The starting design is an 84-residue minibinder that sits with its second and third helices against a DUF4145 domain-containing protein.

Target sequence: MDLFTLGAREIPPRDAVQECPDHVPENIKKVFDEAAICLSLNCFTASGAMFRLCLDITTKELLDQWINNNQTADPQPNSAQKGKLFNRIEFLIEKNVIPPDLKDFAHHIRLDGNDAAHDGSTEKDEAEDLLDFSELFLERIYTNQKQLELAQARRLARRSS

Starting binder: GFRAPLERLVEILRGAREGPGFSPRYPLFSFLASLPKGSREPARRVASAFREVLRELQRPRRRVSPSPPELAEALREKLEREEQ

All structures and binding effects here come from computed models of the complex, not from measurements.

On the binder's second helix, Y26 and F29 share a hydrophobic patch around target residues F105 and L136, while R25 pairs with acidic side chains nearby. The third helix sets R44 and R51 against the target's D125, E128, D129 and D132. Each trial mutates the best design so far, called the parent.

Trial 1 changes R to Q at position 51, and as far as predicted binding goes, it is highly detrimental. The parent's R51 forms salt bridges with target E128, D129 and D132. Glutamine is shorter and uncharged, so it probably cannot hold this acidic cluster. The variant has no reliable placement on the target, and the parent stays.

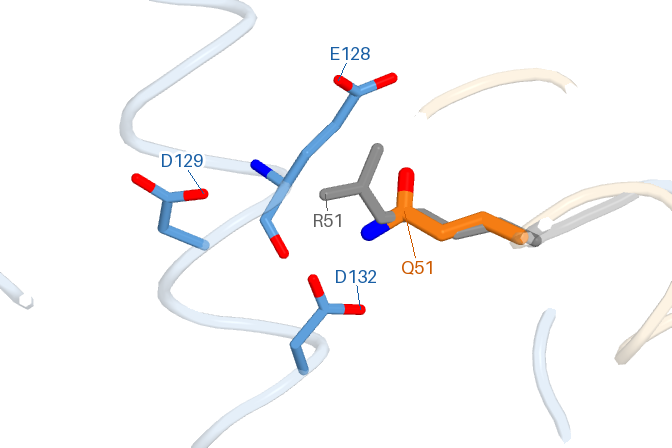
R to Q at position 51, overlaid on the parent's pose near target E128, D129 and D132, with the old side chain gray, the new one orange and target residues blue. The close-ups each come from a single predicted structure, whose polar contacts are dashed; the text counts only contacts that most of the models share.

Trial 2 swaps F to H at position 29, which the modeled complex suggests greatly loosens binding. Phenylalanine nestles among target F105, D132, F133 and L136. Histidine keeps only F105, and binder Y26 loses its own contact with that residue. A smaller, more polar ring seems a poor match for this greasy patch.

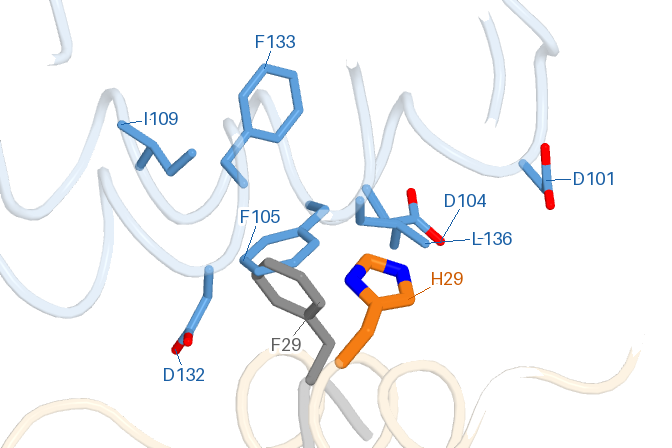
F to H at position 29, with target F105, D132, F133 and L136.

For trial 3, consider Y to W at position 26. Predicted affinity falls relative to the parent. Tyrosine hydrogen bonds to target D101 and R140 while resting against D101, F105 and L136. Tryptophan loses those hydrogen bonds and trades F105 for L102, while binder F29 picks up target D104. The bulkier ring may fit less well where hydrophobic and charged surfaces meet.

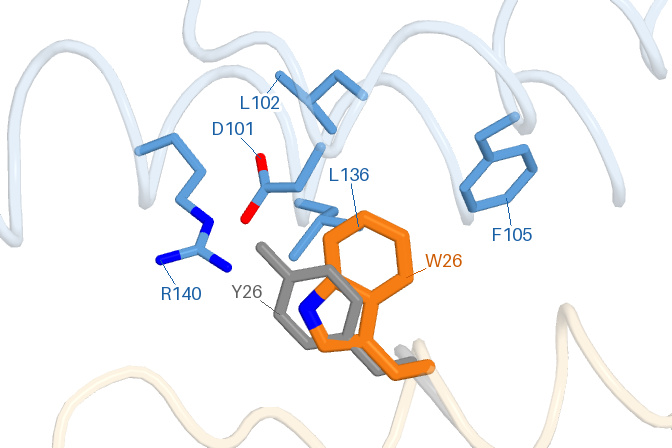
Y to W at position 26, with target D101, L102, F105, L136 and R140.

Introducing Y to H at position 26 and R to S at position 40 in trial 4 sharply decreases predicted affinity. The mutations replace the tyrosine on the hydrophobic patch and a third-helix arginine that hydrogen bonds to target S121. Both new side chains may be too short for those roles, but the modeled arrangement is uncertain and neither can be blamed alone.

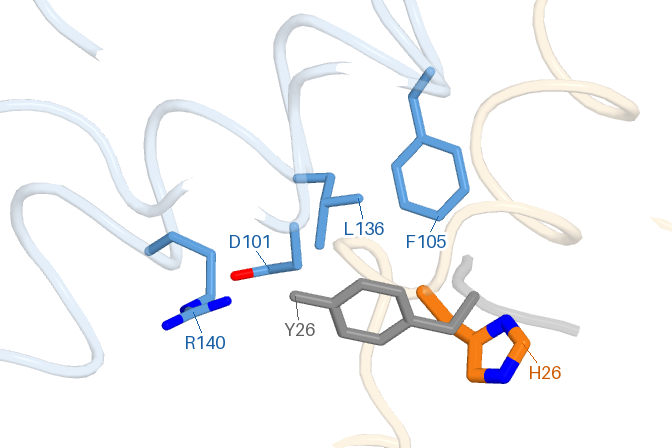
Y to H at position 26, overlaid on the parent's pose near target D101, F105, L136 and R140.

Trial 5 pairs R to M at position 25 with R to K at position 40, and per the model it probably lowers affinity a great deal. Binder R25 forms salt bridges with target D132 and E135 and a hydrogen bond with Q18. Methionine gives up that charge, and lysine may not reproduce R40's bond to target S121. With no dependable pose, both explanations are tentative.

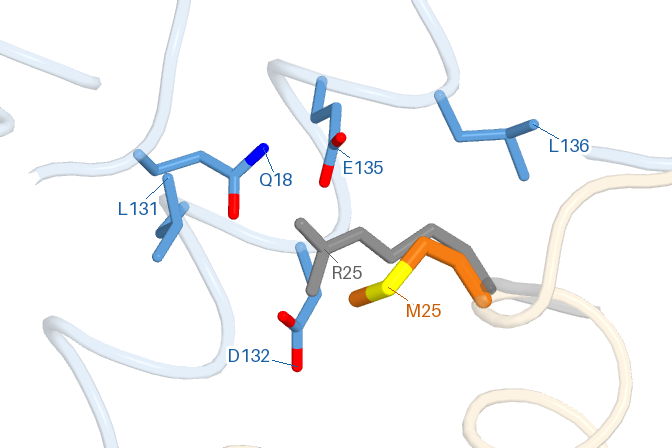
R to M at position 25, with target Q18, D132, E135 and L136.

In trial 6, L to Y at position 28 and A to H at position 33 are together very harmful to predicted binding. On the parent's second helix, L28 only grazes target D132, and A33 lies against target H108. Larger rings could crowd these spots, though the variant's placement is too uncertain to tell.

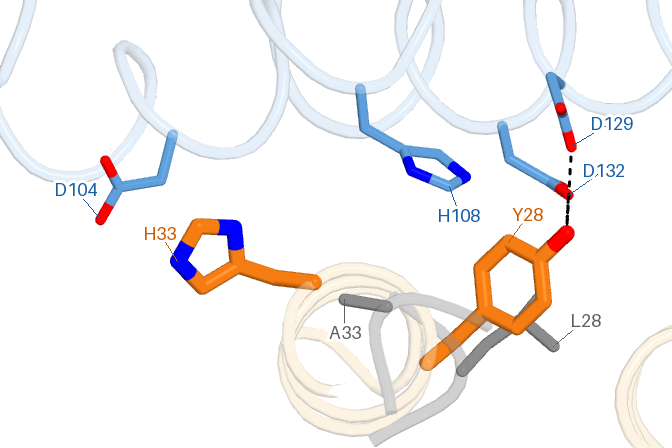
L to Y at position 28 and A to H at position 33, with target D104, H108, D129 and D132.

Trial 7 combines S to N at position 48 with R to Q at position 51, and the modeled complex points to much looser binding. Binder S48's hydrogen bond to target E128 disappears along with R51's salt bridges. The binder adopts a different pose, in which neither new residue keeps a stable contact. Given trial 1, losing the arginine could be enough to explain this.

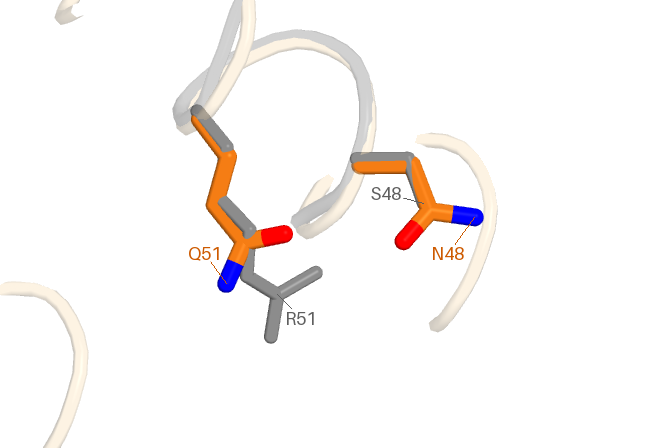
S to N at position 48 and R to Q at position 51, with the parent overlaid on the new pose.

Trial 8 takes P to I at position 36 and R to S at position 59. Expected affinity drops far below the parent's. Binder P36 sits in a loop without lasting target contact, while R59, on the third helix, leans on target D15. The model cannot place the variant with confidence. A floppier loop or the loss of a positive charge near D15 could be responsible.

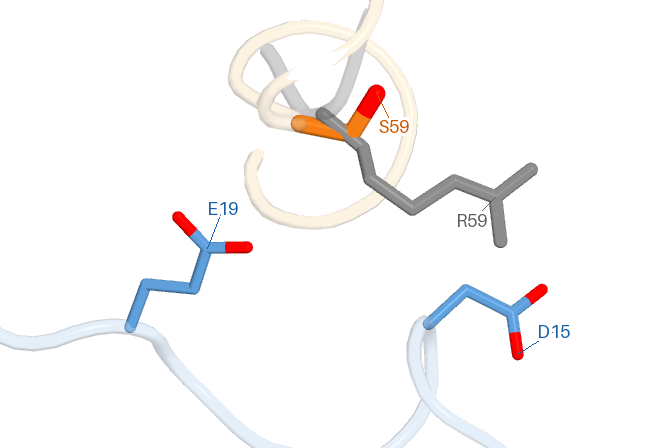
R to S at position 59, overlaid on the parent's pose near target D15 and E19.

Introducing R to H at position 25 and F to H at position 29 in trial 9 greatly decreases computed affinity, and no trustworthy pose emerges. Histidine at 29 is already unfavorable alone. At 25, a short and mostly neutral histidine is unlikely to replace arginine's salt bridges to target D132 and E135.

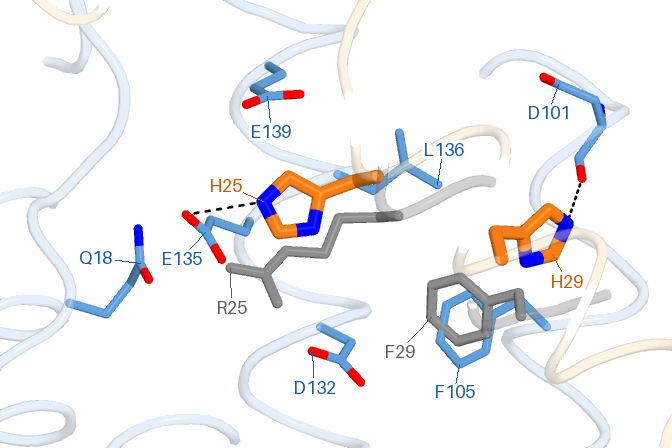
R to H at position 25 and F to H at position 29, with target Q18, F105, D132, E135 and L136.

Trial 10 changes F to R at position 29, which the model says probably lowers affinity steeply. Where the variant would sit is unclear, but the parent's pose would put a charge among target F105, F133 and L136. Burying it is likely costly, even with the target's acidic D132 close by.

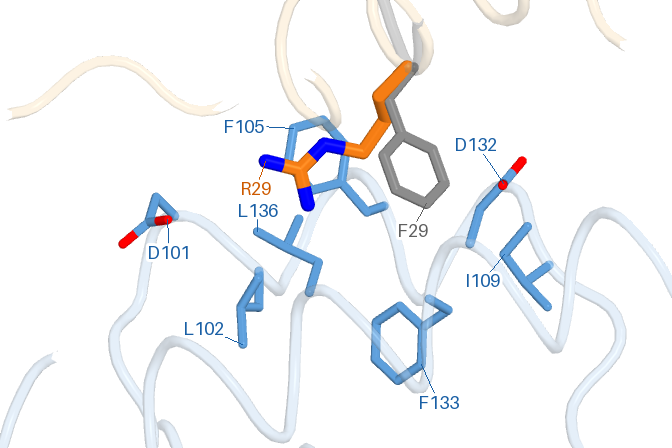
F to R at position 29, overlaid on the parent's pose near target F105, D132, F133 and L136.

In trial 11, F to Y at position 29 with R to H at position 62 is strongly detrimental to predicted binding. The pose shifts, and Y29 retains only target F105. Binder R25 loses target L136, and binder Y26 loses F105. In a binder loop, H62 gives up the faint contact R62 has with target D22. The added hydroxyl at 29 is the likelier culprit, given the other polar substitutions there, but it is not tested alone.

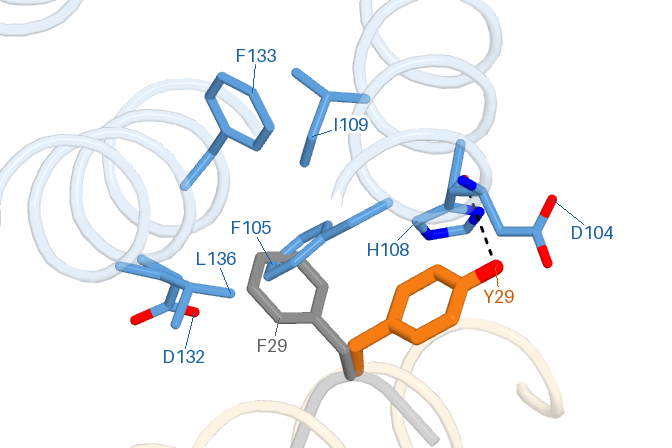
F to Y at position 29, with target F105, H108, D132, F133 and L136.

Trial 12 changes S to E at position 39, and the modeled complex suggests tighter binding. Neither serine nor glutamate makes a consistent target contact from this binder loop, so the contacts do not explain the gain. The E39 design becomes the parent.

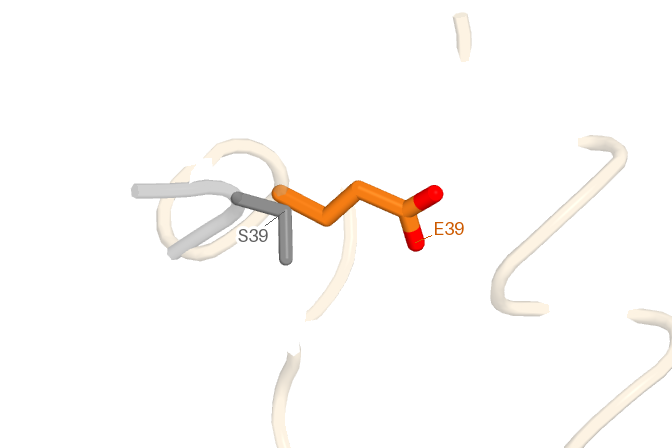
S to E at position 39, with no target residue close enough to draw.

For trial 13, consider Y to A at position 26 and R to L at position 59. Predicted affinity is much lower than the new parent's. Alanine loses tyrosine's hydrogen bonds to target D101 and R140 and only brushes L136 and R140. Leucine gives up arginine's hydrogen bond to the backbone of target R14 and its contact with D15. Binder S48 also lets go of target E128, and binder R55 of the target's D15 backbone and Q18. Separate parts of the interface suffer, so either mutation could matter.

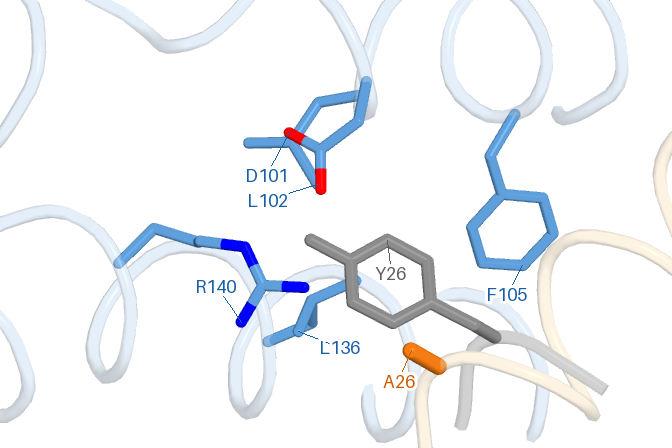
Y to A at position 26, with target D101, F105, L136 and R140.

Introducing E to R at position 41 in trial 14 decreases predicted affinity. The parent's E41, on the third helix, has no regular partner on the target. Arginine gains a salt bridge to target D125, but binder S48 loses its hydrogen bond to target E128. The new bridge may add little because binder R44 is already placed to pair with D125. The parent keeps E41.

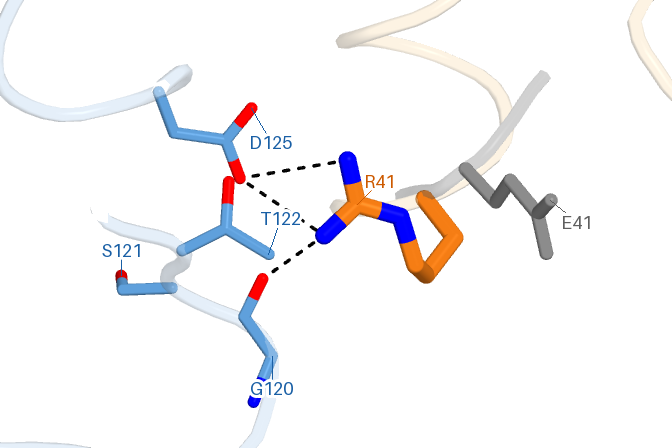
E to R at position 41, with target G120, S121, T122 and D125.

Trial 15 combines F to L at position 29 with P to A at position 60, and per the model it probably boosts affinity. In this parent, F29 touches target F105, D132 and F133. Leucine keeps these and adds L136, perhaps because a flexible, nonpolar side chain settles in more easily. Binder L28 and R59 gain packing against target D132 and R14, respectively, though the hydrogen bonds from binder Y26 to target D101 and binder S48 to target E128 are lost. Neither proline nor alanine at 60 steadily touches the target, but alanine may stabilize the third helix. The effects cannot be separated, and both mutations are kept.

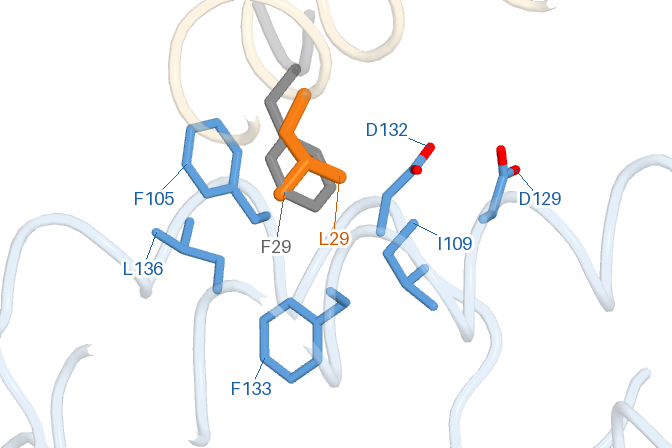
F to L at position 29, with target F105, D132, F133 and L136.

The best design overall carries S to E at position 39, F to L at position 29 and P to A at position 60. It is predicted to bind better than the start, and its interface is modeled with confidence.

Final binder: GFRAPLERLVEILRGAREGPGFSPRYPLLSFLASLPKGEREPARRVASAFREVLRELQRARRRVSPSPPELAEALREKLEREEQ

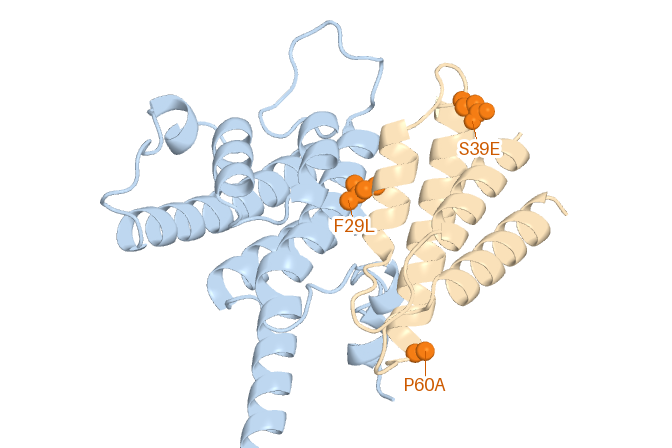
The final complex, with the target pale blue, the binder pale orange and the side chains that differ from the start as orange spheres.

Against this target, the predictions favor a hydrophobic center flanked by arginines. Binder position 29 wants a nonpolar side chain, leucine or phenylalanine, against target F105, F133 and L136. Tyrosine is the best residue tried at 26, and it still covers target D101, F105 and L136 in the final design, even without its original hydrogen bonds. The target's acidic stretch from D125 to D132 is met by binder R25, R40, R44 and R51, with the clearest evidence for R51, while binder R55 and R59 hold the target's R14 to Q18 segment.

The models disfavor polar or charged residues at 29, tryptophan at 26 and glutamine at 51. Paired mutations also caution against shrinking Y26, enlarging positions 28 and 33 together, or removing other interface arginines. Adding positive charge is no sure remedy either: arginine at 41 makes a new salt bridge, yet predicted binding weakens.